# Minibinder design against glucosamine 6-phosphate N-acetyltransferase

The target is glucosamine 6-phosphate N-acetyltransferase from Fungi incertae sedis.

Target sequence: MSEVTLFDSKYLSPEVQAALPKGHTLRALRSNDYERGFLKVLEVLTEVGNHTKEEFTEQFNYLKKHNHEYFTITITDDAQDKVVAVGTIFIERKFIRKNGLVGHIEDIAVDKNQQGKKLGLRIIQALKYIGAKNGCYKVILDCSEKNVPFYEKCGFNRKEVEMAWYVPSTEKARL

Starting binder: MSQVERIVRGIYRYFHANGLDVPLEEVRELVYFYLTVFDEDEMAGFLDNEKKLDKILEAFRAGQ

Modelled complex:
């Protein structure tokens, strides 16, 4: 069987596609994007690890089973057949706002060799479109202070502060 | 020197002149990230607009 696409193209903004540079395609993550360097683009953010193709496929299949909640998109450089930008929106179901939906943007990354093409802006616009298409009443994200002007350019407003608690080690049984 | 490098060094010098001592590479990483939503001409325009430079400076300071 050929490539599997994560979700239906009806969730992809035609306006974002039209705004991309020639030779760039906005699309859902595909099962063969392991070979197109999807994980390498993510390394811009943090340590990703070394995935075998089977480990990538396992994760892809999980996201596919839950693709009402997980929407991972890519932008490809069509001449090279490579992924050059990525992003995810997760749809949170809540009791608040009469069973409201909130979109959470995560894992935005752009290949360092693709500067000046506004691909970060296009990924964010596409994810906002997916959030709206799903009926989310808001789309939110967390960022470091230095990135606030970046997201304000993308139309976000400062709202809340992230608080984190790291799960402690269970190694004390070995003392 | 490329326009991107002039932007990086211009922001770096502004930070230093205002008492923010961060490595050039951190400034370069910020500029590269911003260039995924701003174009080069918009970023170059920051160098001539003290209010925009101050906004970036304060955002970076708040993360210290």
């Amino acid at each position: 069987m050929s490539e599997v696409t994560l979700f239906d193209s009806k969730y992809l903004s035609p306006e974002v596609q039209a705004a991309l540079p020639k030779g760039h395609t906005l699309r859902a993550l595909r099962s063969n994007d392991y070979e197109r360097g999807f994980l390498k683009v993510l390394e811009v953010l943090t340590e990703v690890g070394n995935h075998t193709k089977e480990e990538f496929t396992e994760q892809f299949n999980y996201l596919k089973k839950h693709n009402h909640e997980y929407f991972t998109i890519t932008i490809t450089d069509d001449a090279q057949d490579k992924v050059v930008a990525v992003g995810t929106i997760f749809i949170e179901r809540k009791f608040i706002r009469k069973n409201g939906l909130v979109g959470h943007i995560e894992d935005i990354a752009v290949d360092k060799n693709q500067q000046g093409k506004k691909l970060g802006l296009r990924i964010i616009q596409a994810l906002k479109y997916i959030g709206a298409k799903n009926g989310c009443y808001k789309v939110i994200l967390d960022c470091s202070e230095k990135n606030v002007p970046f997201y304000e350019k993308c139309g976000f407003n400062r709202k809340e502060v992230e608080m984190a608690w790291y799960v402690p080690s269970t190694e004390k049984a070995r003392l | 020197m490329s326009q991107v490098e002039r932007i990086v060094r211009g922001i770096y010098r502004y930070f230093h002149a205002n008492g923010l001592d961060v490595p050039l590479e951190e400034v370069r990483e910020l500029v590269y990230f911003y260039l995924t939503v701003f174009d080069e001409d918009e970023m170059a325009g920051f160098l001539d607009n003290e209010k925009k430079l101050d906004k970036i400076l304060e955002a970076f300071r708040a993360g210290q």

Every structure and binding outcome here is predicted from a modeled interface, not measured.

## 1. D39→R + K55→S

With D39→R + K55→S, the modeled complex seems far more loosely bound. In the starting binder, loop residue D39 forms a salt bridge with target K118, and K55 on helix 4 forms one with target E152. The variant cannot be placed reliably on the target. Arginine would face a like charge and serine has no charge to offer, so either replacement could be responsible. Neither is kept.

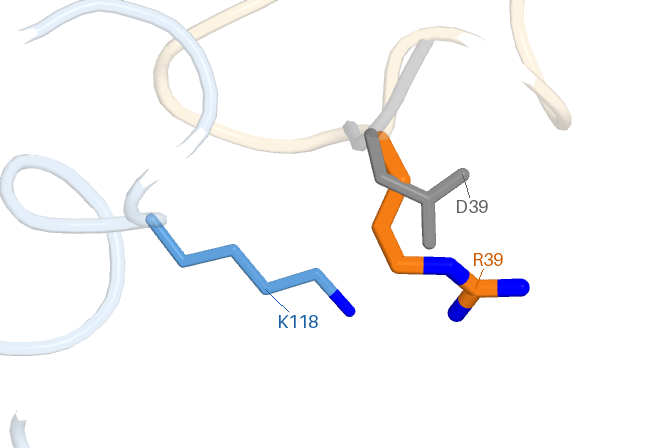
D39→R near target K118, with the variant laid onto the earlier pose, the old side chain gray, the new one orange and the target residue blue. The close-ups each come from a single predicted structure, whose polar contacts are dashed; the text counts only contacts that most of the models share.

## 2. D54→E

In the presence of D54→E, predicted binding appears essentially unaffected. This helix 4 position makes no lasting target contact with either side chain, and glutamate preserves the charge, which probably explains the tolerance. The starting design remains the running best.

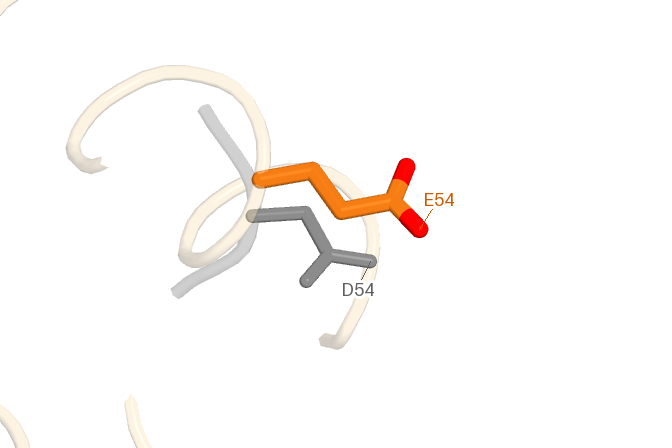
D54→E, with no target residue close enough to draw.

## 3. T36→Q + V37→I + E42→Q

Introduced into the binder, T36→Q + V37→I + E42→Q gives a lower predicted affinity. On helix 2, T36 rests against target V110 and makes backbone hydrogen bonds with G120 and L121, while binder V37 sits among target G120, L121, F150, K153 and C154. E42, on binder helix 3, pairs with target K153.

The variant's binding mode is uncertain. Added bulk may crowd the close backbone approach, and Q42 cannot form a salt bridge, but these effects are not separable here. The replacements are dropped.

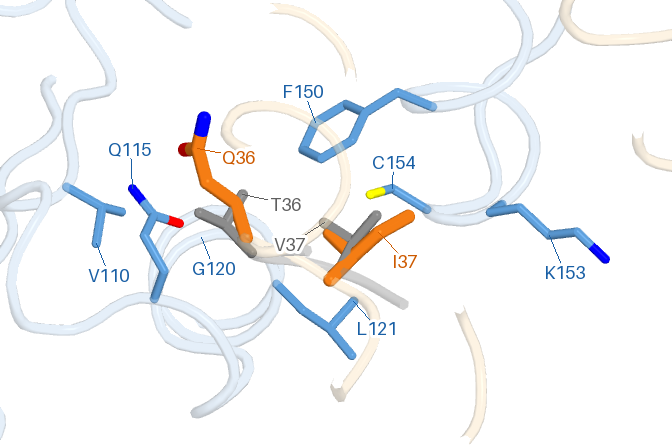
T36→Q and V37→I among target V110, Q115, G120, L121, F150, K153 and C154.

## 4. E58→K + F60→M

After E58→K + F60→M, the binder is expected to gain affinity over the running best. Both positions are on helix 4. M60 lies against target K146, as the phenylalanine did, and binder position 58 stays without a persistent contact. Elsewhere, binder E42 gains a salt bridge with target K118. Flexible methionine may fit the lysine's hydrocarbon stem better than a rigid ring, though neither replacement is tested alone. Both carry forward.

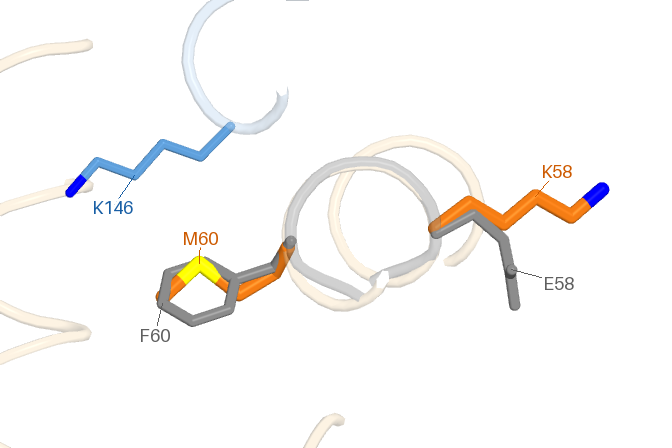
F60→M and E58→K, shown with target K146.

## 5. L30→N + V37→M + A59→N

With L30→N + V37→M + A59→N, the complex is predicted to be much more loosely bound. In the running best, L30 on helix 2 touches target K146, V37 occupies the site beside target F150, and A59 on helix 4 meets target P149. No dependable arrangement emerges for the variant. Methionine may be too long for its site, and the asparagines put polar groups where nonpolar ones made contact. The set is discarded with the cause unresolved.

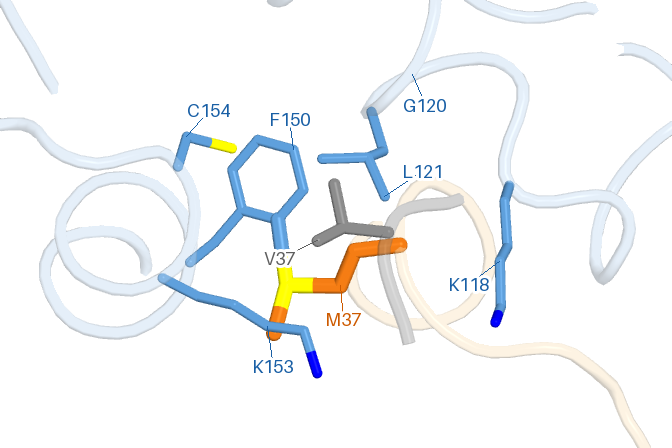
V37→M among target K118, G120, L121, F150, K153 and C154.

## 6. L30→N + I56→Y + G63→A

In the presence of L30→N + I56→Y + G63→A, modeled binding appears enhanced. Binder N30 keeps the contact with target K146 and adds a hydrogen bond to N147, which a leucine side chain cannot make. On helix 4, Y56 grazes target K146, where isoleucine had no stable contact. G63 only brushed target E145, whereas A63 settles against E145 and K146. Binder A59 now reaches K146 too.

The amide and the added methyl group are both plausible contributors. All three replacements join the running best, and the result suggests that L30→N alone does not explain variant 5.

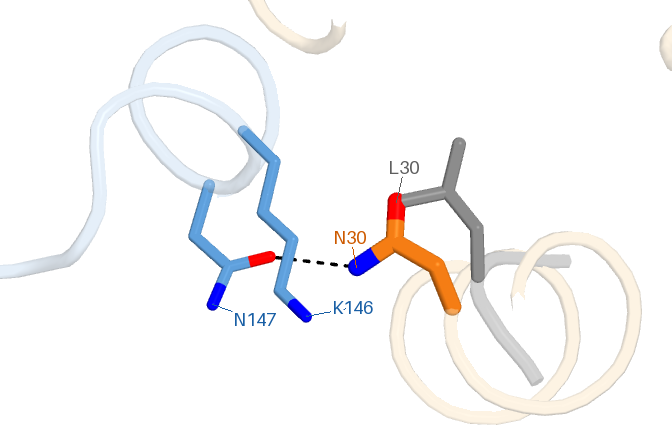
L30→N beside target K146 and N147.

## 7. V37→A

Introduced alone, V37→A gives an improved predicted affinity. Valine touched target G120, L121, F150, K153 and C154, and alanine retains only F150. However, binder T36 gains a backbone hydrogen bond with target L119, and binder F33 reaches target Y151. The smaller side chain probably lets the end of helix 2 seat more closely, which could outweigh the lost packing. A37 is kept.

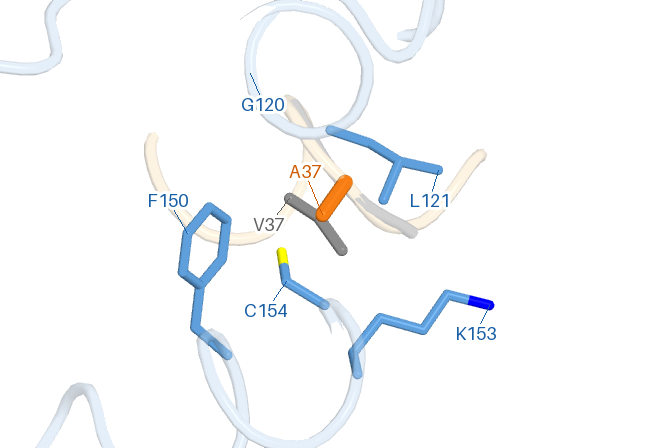
V37→A with target G120, L121, F150, K153 and C154.

## 8. K55→Y + A62→Y

After K55→Y + A62→Y, the binder shows a large loss in computed affinity relative to the running best. Y55 still lies against target P149, but trades the salt bridge with E152 for a hydrogen bond. Y62 touches target E145, as alanine did. Binder T36 loses its backbone bond to target L119, and binder E42 its salt bridge to target K118. The missing charge may matter, or the rings on helix 4 may shift the whole binder. Neither is retained.

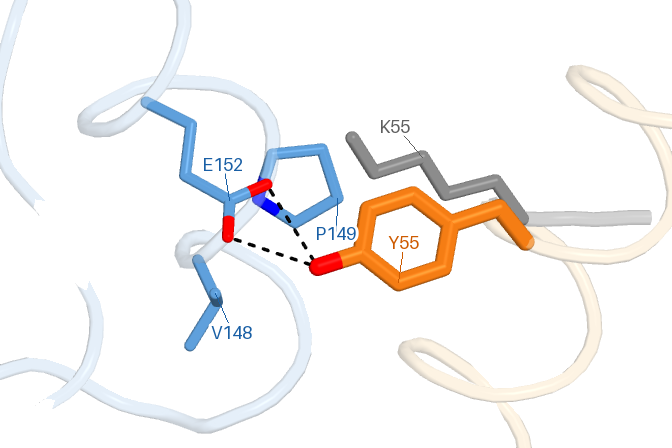
K55→Y near target V148, P149 and E152.

## 9. H16→N

With H16→N, the modeled complex seems more tightly bound. Neither side chain at this helix 1 position holds a target contact, so local contacts do not explain the gain. Elsewhere, binder V4 now touches target Q115, binder Y32 adds a backbone hydrogen bond to that glutamine, and binder F33 reaches target I108. Target K146 loses its backbone hydrogen bond from binder Y34 and its contact with binder A59. A small adjustment of the helices may be responsible. N16 carries forward.

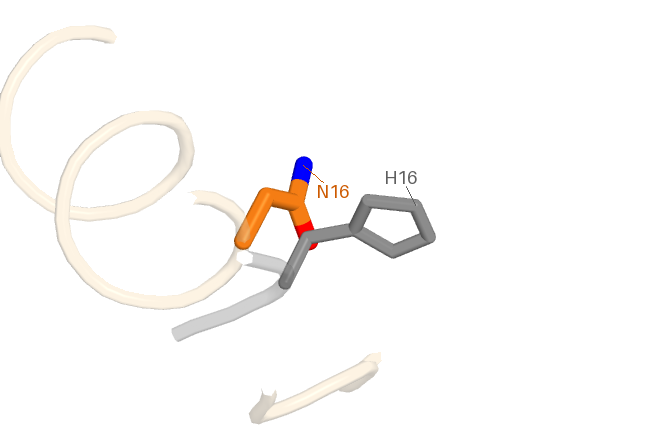
H16→N, with no target residue near enough to show.

## 10. N30→M + T36→H + A37→Y

In the presence of N30→M + T36→H + A37→Y, predicted binding appears greatly diminished. In the running best, N30 hydrogen-bonds to target N147, T36 bonds to the backbone of target L119, G120 and L121, and A37 touches target F150 and K153. The variant has no trustworthy placement. Methionine gives up the amide, and rings at 36 and 37 likely obstruct the close fit of helix 2. The running best stands.

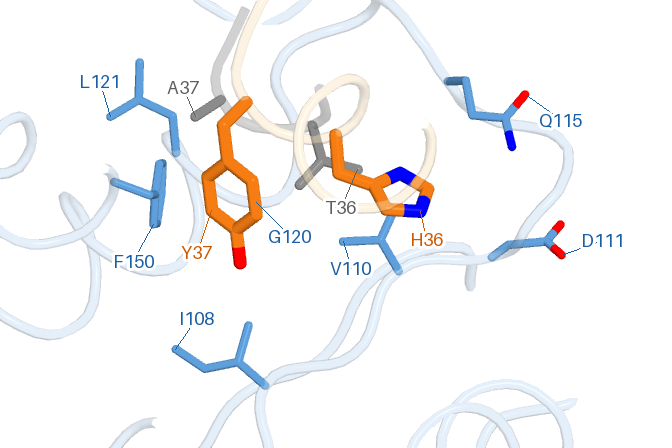
T36→H and A37→Y with target I108, V110, D111, Q115, G120, L121 and F150.

## 11. Y34→R + E42→S + A63→Y

Introduced together, Y34→R + E42→S + A63→Y leaves predicted affinity badly compromised. Beforehand, Y34 on helix 2 covers target P149 and F150, binder E42 bridges to target K118 and K153, and binder A63 fits against target E145 and K146. The new contacts cannot be assigned with confidence. A charge on a nonpolar patch, lost salt bridges and crowding at 63 are all possible causes. None of these replacements is kept.

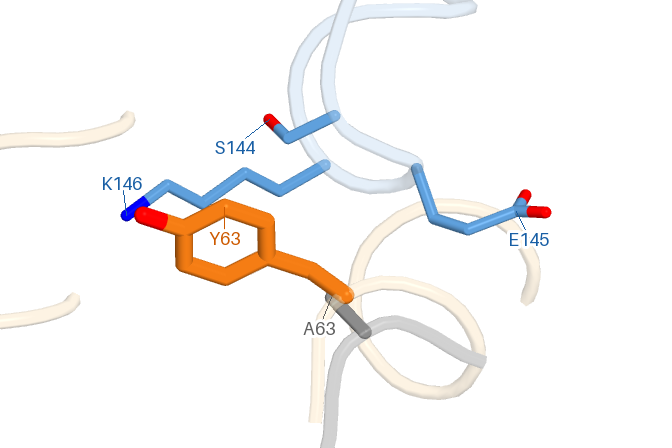
A63→Y near target S144, E145 and K146, with the variant laid onto the earlier pose.

## 12. E29→W + E42→Y + A63→E

After E29→W + E42→Y + A63→E, a large loss in affinity is expected, and the complex is again poorly defined. E29 on helix 2 has no regular target partner to lose. Y42 removes the charge that paired with target K118 and K153, and E63 would bring an acid close to target E145. Variant 11 also alters binder positions 42 and 63, which casts suspicion on them without isolating either. The running best is unchanged.

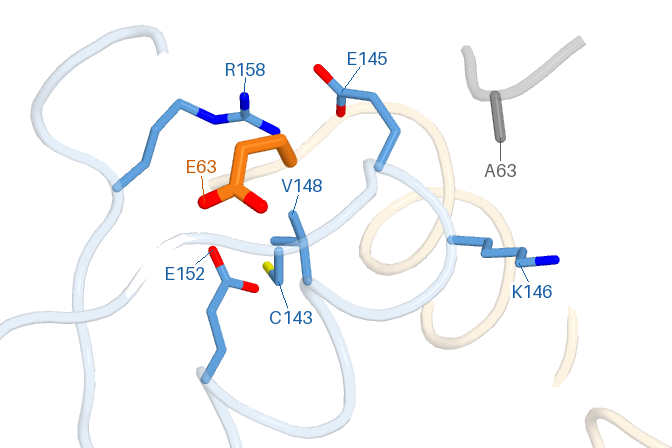
A63→E laid onto the earlier pose, with target C143, E145, K146, V148, E152 and R158.

## 13. F38→Y + D48→P + D54→E

With F38→Y + D48→P + D54→E, the computed complex seems far looser. In the binder's loop, Y38 keeps the contact with target K153 but lacks the backbone hydrogen bonds that F38 made with K117 and K118. The contact changes described for variant 9 also reverse. Binder positions 48 and 54 have no consistent target contact before or after.

Since D54→E made little difference earlier, the likelier causes are the added hydroxyl at 38 or the proline, which may distort helix 3. The variant is set aside.

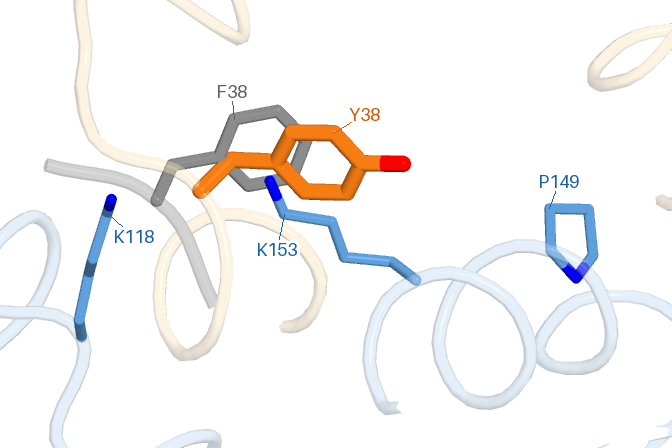
F38→Y with target K118, P149 and K153.

## 14. N30→S + Y32→N

In the presence of N30→S + Y32→N, modeled binding appears diminished. Binder S30 loses the contacts with target K146 and N147, probably because serine is too short. N32, also on helix 2, still touches target Q115 but no longer makes the backbone hydrogen bond. Binder V4, F33 and A37 part from target Q115, I108 and K153, respectively. Binder Y34 and A59 regain target K146, apparently without compensating. Both replacements are dropped.

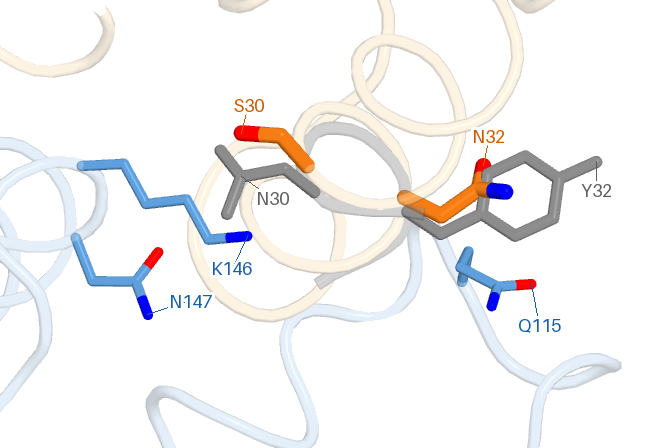
Y32→N and N30→S with target Q115, K146 and N147.

## 15. A37→L

Introduced into the binder, A37→L gives a much lower predicted affinity. Leucine keeps alanine's contacts with target F150 and K153 and extends to L121 and C154, but binder E42 loses its salt bridge with K153. Together with variant 7, this single replacement suggests that bulk at 37 disturbs nearby polar interactions, even as it touches more of the target. A37 stays.

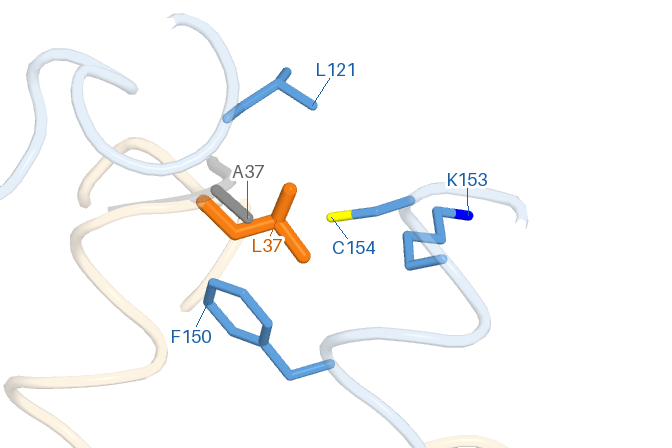
A37→L among target L121, F150, K153 and C154.

## 16. F38→R

After F38→R, the binder is predicted to show a large loss in affinity relative to the running best. F38 leans on target K153 while its backbone bonds to K117 and K118. With arginine, no reliable binding mode is found. A positive charge among these lysines is probably repelled, and the loop may also need the phenyl ring to hold its shape. F38 is retained.

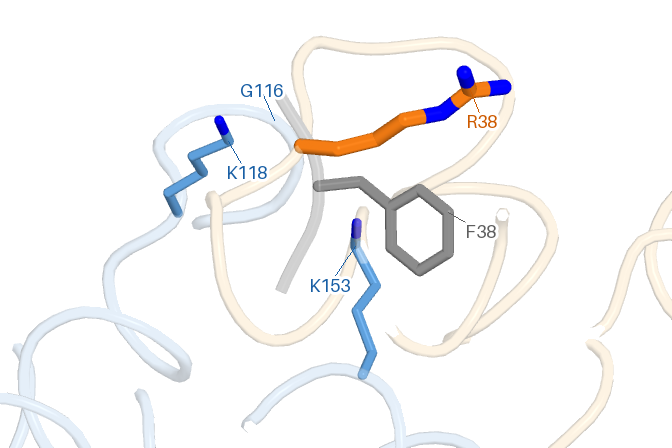
F38→R laid onto the earlier pose, near target G116, K118 and K153.

## The overall best and what the target favors

The overall best is variant 9, which carries H16→N + L30→N + V37→A + I56→Y + E58→K + F60→M + G63→A. It is predicted to bind far better than the starting design, and its interface is modeled with confidence.

Final binder: MSQVERIVRGIYRYFNANGLDVPLEEVRENVYFYLTAFDEDEMAGFLDNEKKLDKYLKAMRAAQ

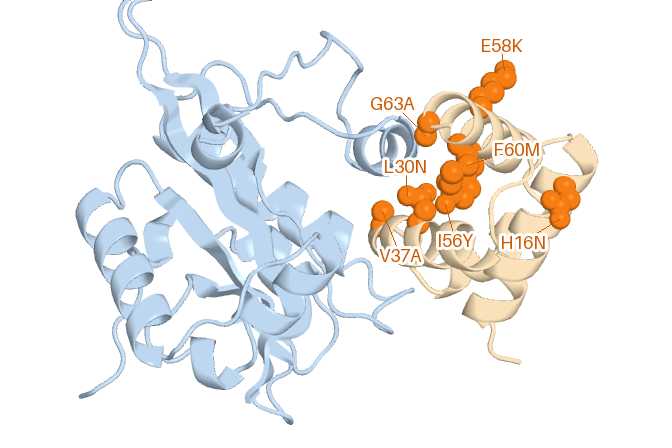
The final complex, with the target pale blue, the binder pale orange and side chains that differ from the start as orange spheres.

The predictions favor a binder whose residues 35, 36, 38 and 40 hydrogen-bond backbone to backbone with the target stretch from G116 to L121. The clearest side-chain preferences lie here: alanine over valine or leucine at binder position 37, and phenylalanine over arginine at 38. Nearby, binder F33 and Y34 supply aromatic packing around target F150, and binder Y32 meets target Q115.

Evidence from combined replacements is less direct. It favors threonine at binder position 36, an asparagine at 30 that reaches target N147, and compact alanines at 59, 62 and 63, with methionine at 60. It also favors complementary charges: binder D39 and E42 toward target K118, E42 toward target K153 as well, and binder K55 toward target E152. Asparagine at binder position 16 helps predicted binding, apparently indirectly.

The predictions argue most directly against bulk at binder position 37 and arginine at 38. More tentatively, they argue against removing the salt bridges, enlarging the small interface residues of helix 4 and placing proline in helix 3.